# Replacements in a minibinder against a Schizosaccharomyces glutathione-specific gamma-glutamylcyclotransferase

Target sequence: MKTLSPEGSLWVFGYGSLIWHPPPHYDYSIPCFIKGYVRRFWMRSEDHRGTVNSPGLVLTLIPYEEWKQFSDWSFTPFDEGCWGMAFRIPAKYATQVREYLDDREVNGYTAHSVPVYAHTGDEIPVLENCLVYVGTSKSPQFQPSDDLTQMAKIISTRRGKSGDNFVYLFELAKCLRHLSPESKDIHVFELEAEVRKQMQKTR

Starting minibinder, 85 residues: DEDEDEDLSEEERERKLEALDKKRAAVRKQYAALHKEYKAAKEAGGNDAAEKDFDEFYKLLREEFLELYLEAQALASASDDDDDD

Structure prediction before any mutation:
Amino acid sequence: MKTLSPEGSLWVFGYGSLIWHPPPHYDYSIPCFIKGYVRRFWMRSEDHRGTVNSPGLVLTLIPYEEWKQFSDWSFTPFDEGCWGMAFRIPAKYATQVREYLDDREVNGYTAHSVPVYAHTGDEIPVLENCLVYVGTSKSPQFQPSDDLTQMAKIISTRRGKSGDNFVYLFELAKCLRHLSPESKDIHVFELEAEVRKQMQKTR
Amino acid sequence: DEDEDEDLSEEERERKLEALDKKRAAVRKQYAALHKEYKAAKEAGGNDAAEKDFDEFYKLLREEFLELYLEAQALASASDDDDDD
């Protein structure tokens, strides 16, 4: 294969719900990872997974050097990168899909172009330019936390127009087990375990 | 061929899982202490040594935590109670 990217193609990297709710019109996808970012449930959700008065928690990416400034209960698999899925959008849909994604990510997220890698240890990215939306610590919705129990309490109990917050976490964890059989995202899996534990106590 | 995946009693499995939880909690406490020292060094002006110390010790703690985490996952997934369909 000479190239994965016919002229005009748009590649989008999903690290959260895009993994199981892909962009419209994608025609190819690859499991991959990005380097230099940390994935955290550090964004309040006041619409899809919570409400203004009872916000849920959803994902963002945080640059590693910025992440070091915050207290955290979890360990980052920094050497392995942040696993997700890259989706290819054919050229004829690229503008339409980009506008759709920009509209969905308008508050608290900014668009970035990053390289993505297929295998741990690779020095050459499989794609040089993949669109990703990264949250900003300046957002009013940015909510870092070093309290696993409190984060799990929020995720286990909050609900928005897209459903229960824990469904978001459980779908993510299921997808990640499939995408990255090697080292795992400890933040996601430890949070899943704690949420399940808390939900068992209320049954 | 040696069969090393002997079945543990449910009580013995739960005891081992609890021990692994305690070990992981201890590693988290060490991380909290490391991070506190790092933040203090950053507030005092920071330096290359503080950055290298954090990165080095964080990597060691992460490797220890990951090993304990994977051991606990393997022990839990060896459970014979996977009958919820």

The site on the target, a glutathione-specific gamma-glutamylcyclotransferase, had two parts. One ran from a helix bearing Tyr64, Trp67, Lys68 and Gln69 into a loop containing Phe75. The other comprised Lys184 and the helical residues Ile186, Phe189 and Glu190. The binder faced them with helix 1 (interface positions 24 to 39) and helix 2 (positions 51 to 69).

All structures and binding changes described here were computed predictions, not measurements. Each mutant was built on and compared with the current lead, meaning the best design up to that point. Replacements always refer to the binder.

## Contacts with target Lys68 and Gln69

Applied to the starting binder, p.Tyr38Met was predicted to be strongly detrimental to binding. Binder Tyr38, in helix 1, had rested against target Lys68. The mutant could not be placed reliably on the target, so its contacts were unknown. A flat ring may have supported the lysine's hydrocarbon stem better than flexible methionine could.

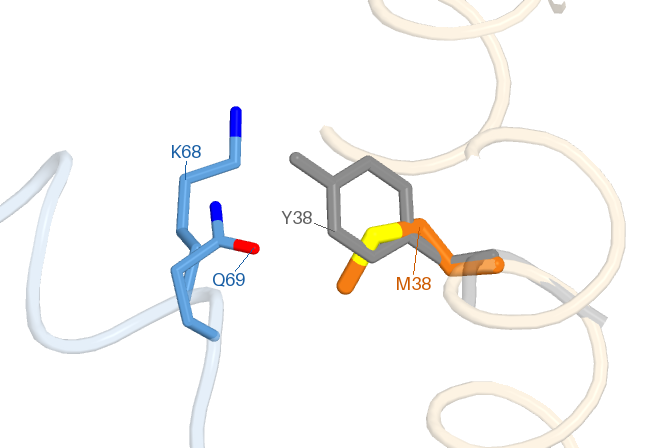
p.Tyr38Met is overlaid on the earlier pose beside target Lys68 and Gln69, with the old side chain gray, the new one orange and target residues blue. The close-ups each come from a single predicted structure, whose polar contacts are dashed; the text goes by what most predictions agree on, which may be fewer bonds.

Once p.Tyr38Phe/p.Lys39Gln was introduced, the modelled interaction weakened. Binder Phe38 still lay against target Lys68, and its neighbour Gln39 kept the hydrogen bond that the lysine had made to the backbone of target Gln69. The contacts therefore did not explain the decline, and loss of the hydroxyl could not be separated from loss of the charge.

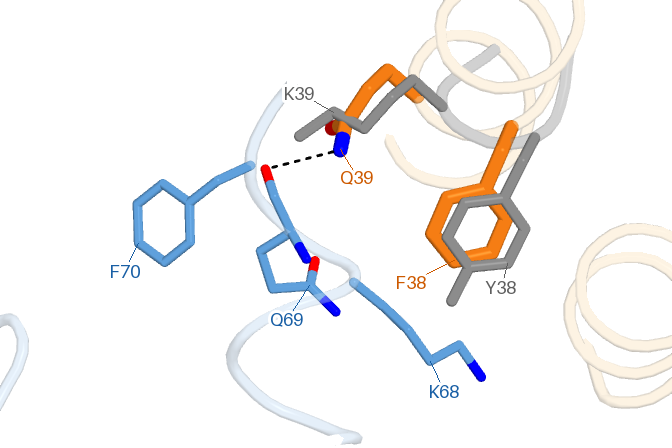
p.Tyr38Phe/p.Lys39Gln is shown with target Lys68, Gln69 and Phe70.

## The surfaces around target Ile186 and Phe75

Predicted affinity after p.Leu66Gln was essentially unchanged, and the starting design remained the current lead. Binder Leu66, in helix 2, had packed against target Ile186, whereas the polar glutamine only grazed target Lys184 and Ile186. This suggested that the leucine's hydrophobic contact contributed little.

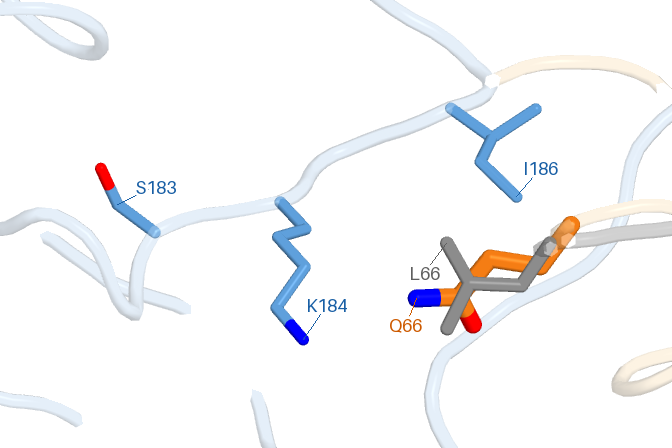
p.Leu66Gln is shown with target Ser183, Lys184 and Ile186.

Computed binding by the p.Val27Ile mutant surpassed that of the current lead. Both residues at this helix 1 position contacted target Phe75, and binder Tyr69 gained a contact with target Ile186. Isoleucine keeps valine's branching and adds one carbon, which may have fitted the phenyl ring more closely. The replacement was carried forward.

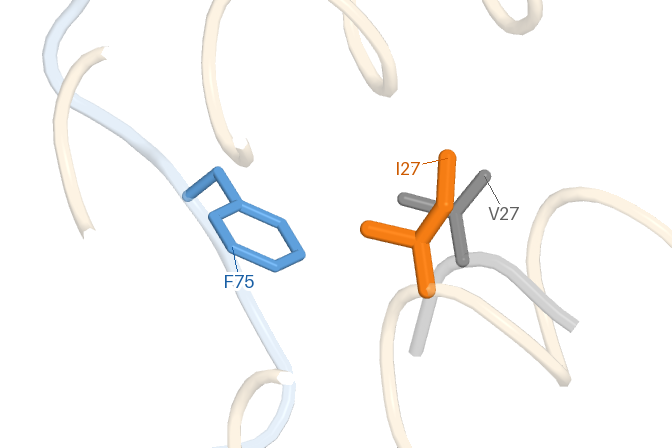
p.Val27Ile is shown with target Phe75.

Applied to this new lead, p.Arg62Lys/p.Tyr69Leu, both in helix 2, was predicted to impair binding severely. Binder residue 62 stayed against target Phe75, gained contact with Ile186 and moved its salt bridge from target Asp79 to Glu80. Binder Leu69 touched target Ile186 and Glu190, as the tyrosine had. In helix 1, His35 and Lys39 lost their packing with target Ser71 and Gln69, respectively. This mutant alone could not apportion the loss between the replacements.

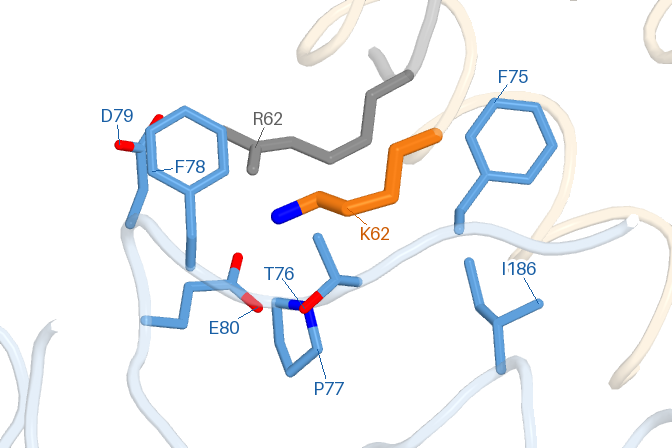
p.Arg62Lys is shown with target Phe75, Asp79, Glu80 and Ile186, among others.

When p.Tyr69Leu was introduced alone, the modelled interaction again weakened greatly. This replacement thus sufficed for a large loss, leaving the effect of binder Lys62 unresolved. The leucine still met target Ile186 and Glu190, but other contacts rearranged: binder Lys39 left target Gln69, binder Phe54 left target Trp67, and binder Gln73 reached target Phe189. Tyrosine's reach or polar tip may have helped seat the binder, although its direct contacts did not establish this.

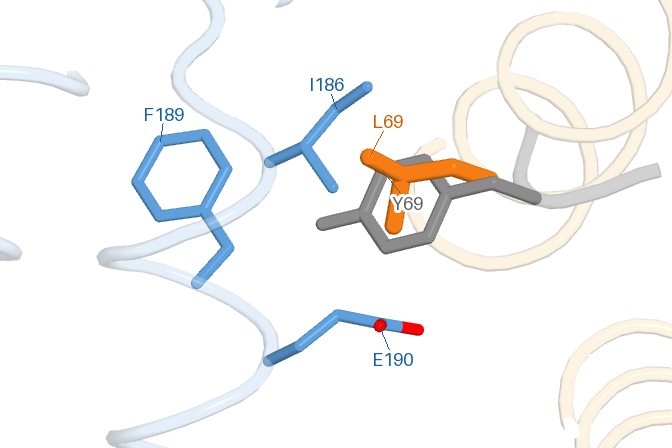
p.Tyr69Leu is shown with target Ile186, Phe189 and Glu190.

## Packing around target Trp67 and Phe75

Predicted affinity after p.Ile27Leu/p.Phe54Leu was sharply reduced. Binder Ile27 had contacted target Phe75, and Phe54, in binder helix 2, had covered target Trp67 and Lys68. Neither leucine held a stable contact. The binder shifted, and its Arg28 lost a hydrogen bond to the backbone of target Trp73. Hydrophobicity without the matching shape appeared insufficient at one or both positions.

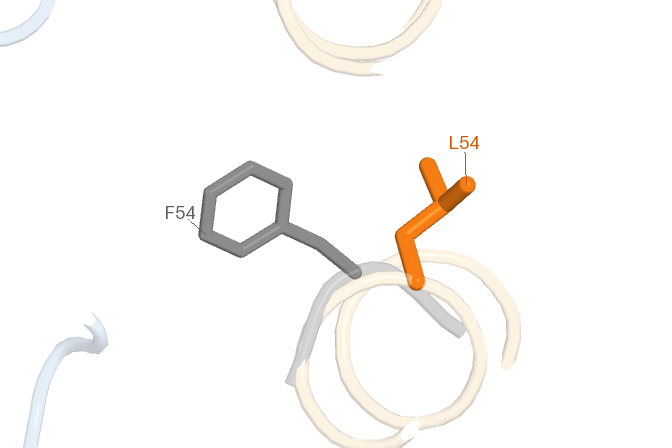
p.Phe54Leu is shown with the old binder overlaid on the new pose and no target residue near enough to draw.

Computed binding by the p.Glu51Met/p.Phe54Met mutant trailed far behind that of the current lead. Binder Glu51, in helix 2, had formed a salt bridge with target Lys68 while lying near the like-charged target Glu65. The pair removed both this acid and the ring that met target Trp67 and Lys68. No dependable bound arrangement emerged, so the cause remained uncertain.

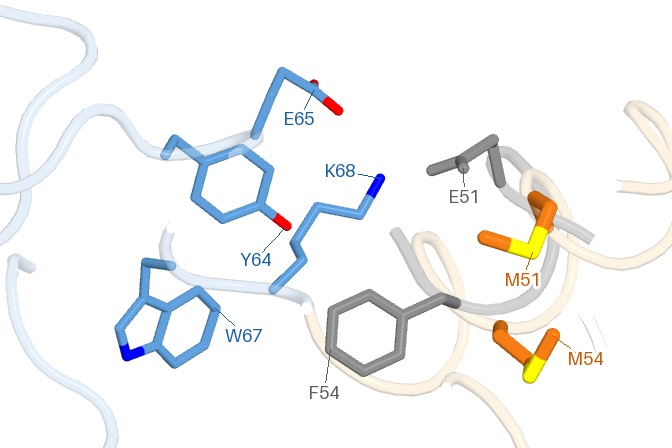
p.Glu51Met/p.Phe54Met is overlaid on the earlier pose beside target Tyr64, Glu65, Trp67 and Lys68.

The pair p.Ile27Val/p.Tyr58Trp was predicted to be highly detrimental to binding. Binder Val27 still touched target Phe75, and Trp58, in binder helix 2, kept the tyrosine's contacts with target Trp67 and Phe75. However, binder Phe54 parted from target Trp67, and binder Tyr69 from target Glu190. The larger indole may have displaced its neighbours, but the mutant also reversed the earlier favorable replacement.

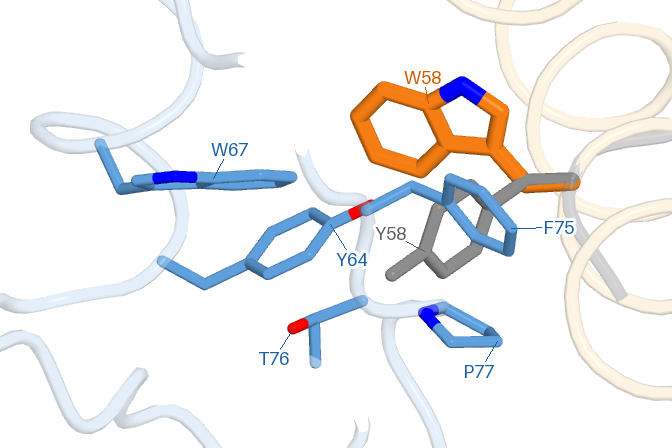
p.Tyr58Trp is shown with target Tyr64, Trp67, Phe75, Thr76 and Pro77, the old binder overlaid on the new pose.

Once p.Tyr31His/p.Phe54Ile was introduced, the modelled interaction weakened markedly. Binder Tyr31, in helix 1, had spanned target Trp67 and Phe75, but the smaller histidine reached only Phe75. Binder Ile54 lost target Trp67 and merely brushed Lys68. Both positions thus withdrew from the same tryptophan, a plausible cause that could not be assigned to either alone.

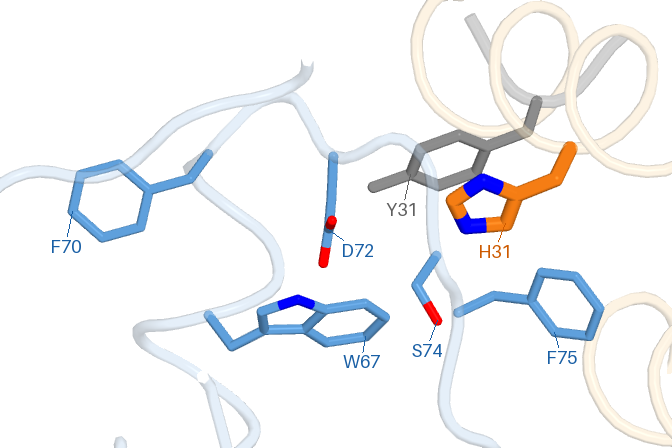
p.Tyr31His is shown with target Trp67, Phe70, Asp72, Ser74 and Phe75.

## The target segment from Lys68 to Ser71

Predicted affinity after p.Lys39Ala/p.Asp85Met was greatly reduced. In the current lead, binder Lys39 leaned on target Gln69, and the binder's terminal Asp85 made marginal contact with target Arg196. Neither new residue engaged the target consistently. Shortening the lysine may have removed useful packing, but its effect was not isolated.

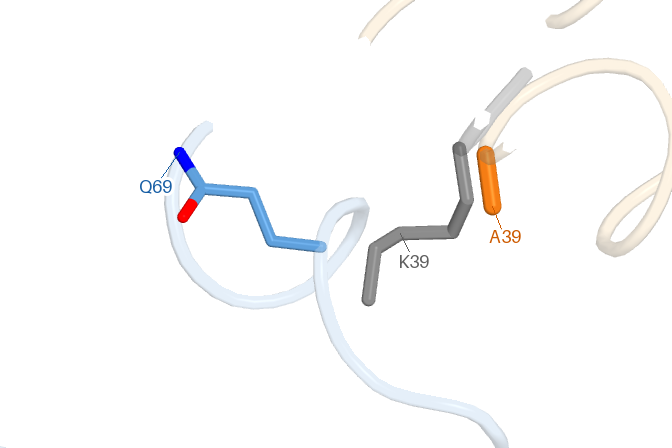
p.Lys39Ala is shown with target Gln69.

Computed binding by the p.His35Ile/p.Tyr69Ile mutant fell far short of that of the current lead. Binder His35, in helix 1, had hydrogen-bonded to the backbone of target Lys68 and Phe70. An isoleucine side chain cannot do this, and it met target Phe75 instead as the binder shifted. Binder Ile69 kept target Glu190 but exchanged Ile186 for Phe189. Either replacement could have caused the loss.

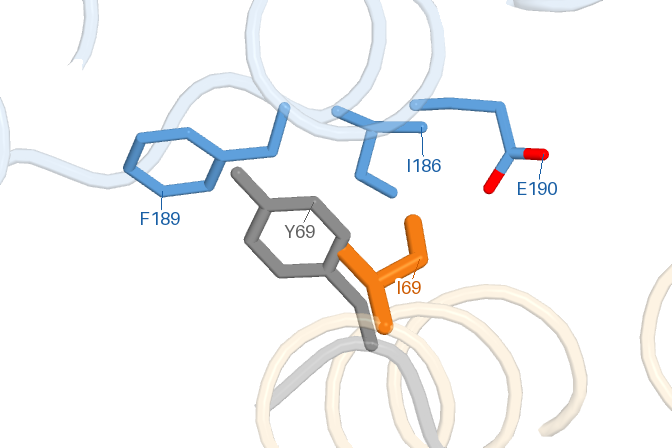
p.Tyr69Ile is shown with target Ile186, Phe189 and Glu190, the old binder overlaid on the new pose.

## The target helix and loop from Tyr64 to Pro77

Applied to the current lead, p.Glu2Ile/p.Tyr58Gln was predicted to benefit binding. Binder position 2, in the terminal loop, had no lasting target contact before or after. Whereas binder Tyr58 had packed against target Trp67 and Phe75, the glutamine contacted target Trp67 and Pro77 and hydrogen-bonded to target Tyr64 and the Thr76 backbone. Binder Lys59 also gained a salt bridge with target Asp79. An amide can both donate and accept hydrogen bonds, which offered a plausible explanation, although neither replacement was tested alone. Both were carried forward.

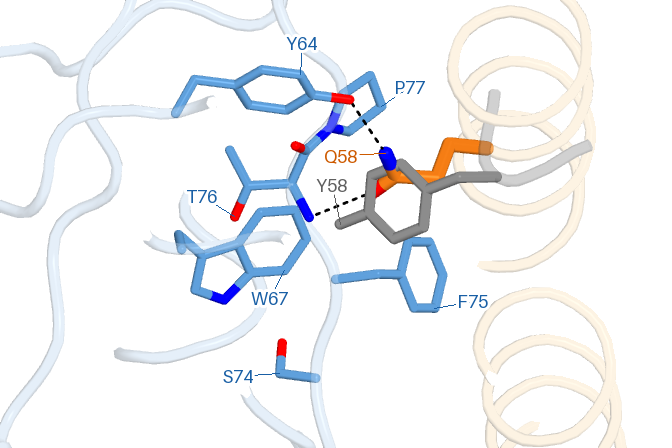
p.Tyr58Gln is shown with target Tyr64, Trp67 and Ser74 through Pro77.

Once p.Lys39Met/p.Glu51Asn was introduced, the modelled interaction persisted largely unaltered, and the pair was not retained. Binder Met39 lost the hydrogen bond to the target Gln69 backbone, and binder Asn51 lost the salt bridge to target Lys68, leaving only glancing contacts. Relief of repulsion from target Glu65 may have offset these losses, or the bonds may have mattered little.

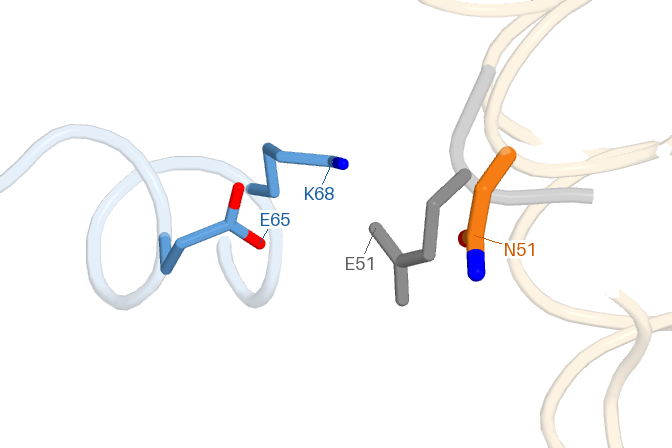
p.Glu51Asn is shown with target Glu65 and Lys68.

Predicted affinity after p.His35Val/p.Asp84Tyr was severely reduced. Binder Val35 gave up the hydrogen bonds to the backbone of target Lys68 and Phe70 and scarcely reached the latter. Binder Arg62 also lost its bond to the target Lys184 backbone. Position 84, in the binder's tail, had no stable target contact in either form, making loss of the histidine the likelier, though unproven, cause.

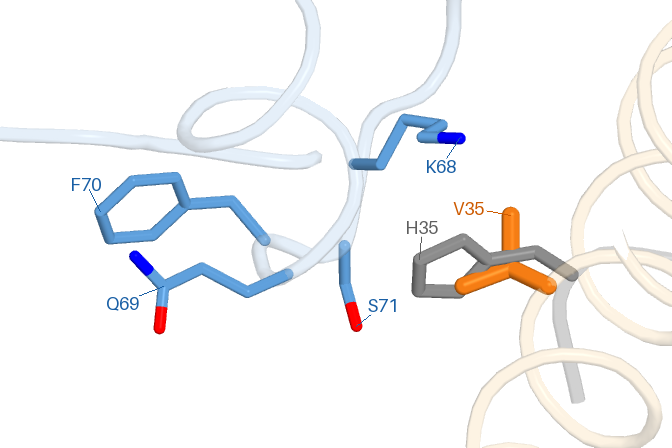
p.His35Val is shown with target Lys68, Gln69, Phe70 and Ser71.

Computed binding by the p.Gln58Ala mutant trailed that of the current lead. Alanine only skimmed target Phe75, forfeiting the hydrogen bonds to target Tyr64 and Thr76 and the packing against Trp67 and Pro77. Binder Ile27 and Tyr31 also lost contacts with target aromatic rings. This single replacement suggested that glutamine made useful interactions of its own, beyond being smaller than tyrosine.

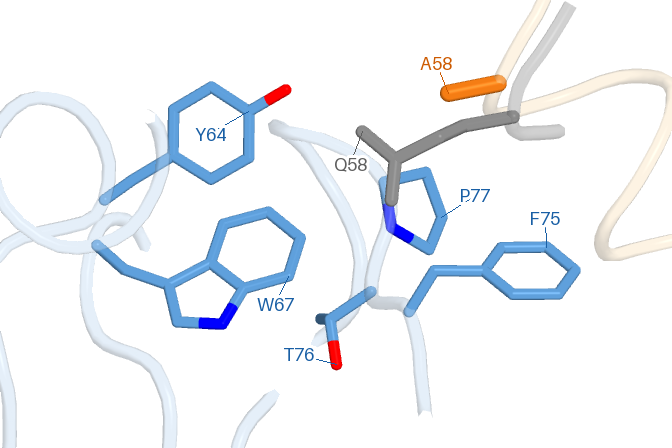
p.Gln58Ala is shown with target Tyr64, Trp67, Phe75, Thr76 and Pro77.

## The target surface from Lys184 to Glu190

The helix 2 pair p.Phe65Trp/p.Leu70Ile was predicted to be beneficial for binding. Binder Phe65 had contacted target Phe75, Ile186 and Glu190. Tryptophan left Phe75, spread across target Lys184, Ile186, Phe189 and Glu190, and hydrogen-bonded to Glu190. Binder Ile70 lost the leucine's contact with target Lys184. A broad indole with an NH donor plausibly suited this hydrophobic patch bordered by an acid, though the two replacements were not separated. Both were kept.

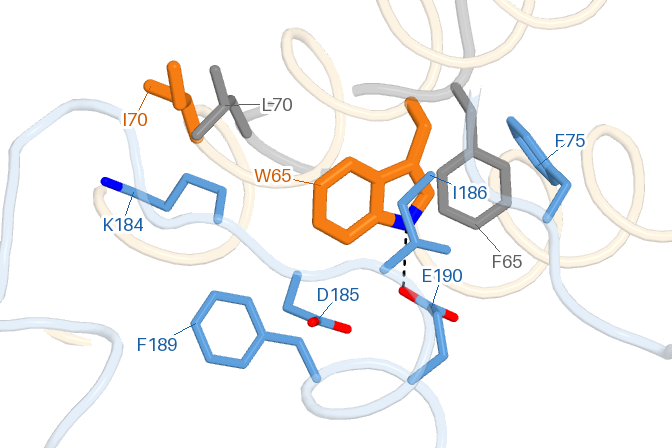
p.Phe65Trp/p.Leu70Ile is shown with target Phe75, Lys184, Asp185, Ile186, Phe189 and Glu190.

## The interface as a whole

The best design carried p.Glu2Ile/p.Val27Ile/p.Tyr58Gln/p.Phe65Trp/p.Leu70Ile. Its interface was modelled with confidence, and its predicted binding far exceeded that of the starting binder.

Final sequence: DIDEDEDLSEEERERKLEALDKKRAAIRKQYAALHKEYKAAKEAGGNDAAEKDFDEFQKLLREEWLELYIEAQALASASDDDDDD

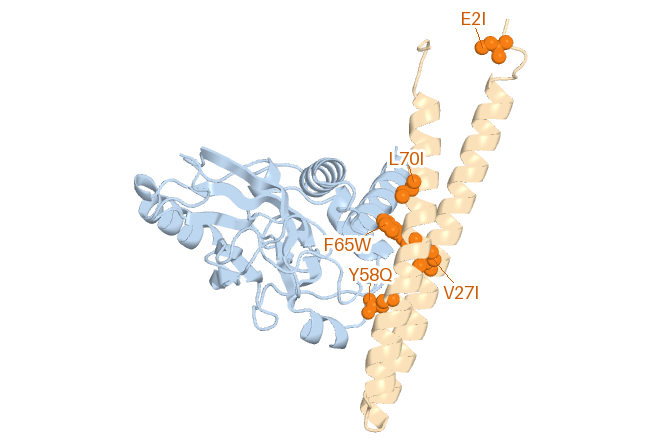
The final complex is shown with the target pale blue, the binder pale orange and side chains differing from the start as orange spheres.

The predictions favored a binder that surrounded target Trp67, Lys68 and Phe75 with closely fitting side chains: isoleucine at binder position 27 and aromatic rings at 31, 38 and 54. They also favored hydrogen-bonding residues facing the target's exposed backbone, namely histidine at 35 and glutamine at 58. Against the target's Lys184 to Glu190 surface, the preferred design presented tryptophan at 65 and tyrosine at 69. Support for positions 31, 35, 54 and 65 came only from paired replacements.

Glutamine at binder position 66 was tolerated, as was methionine at 39 together with asparagine at 51. The predictions argued against alanine at 58 and, most consistently, against aliphatic replacements for the interface rings: every mutant that put one at position 35, 38, 54 or 69 was expected to bind far more weakly.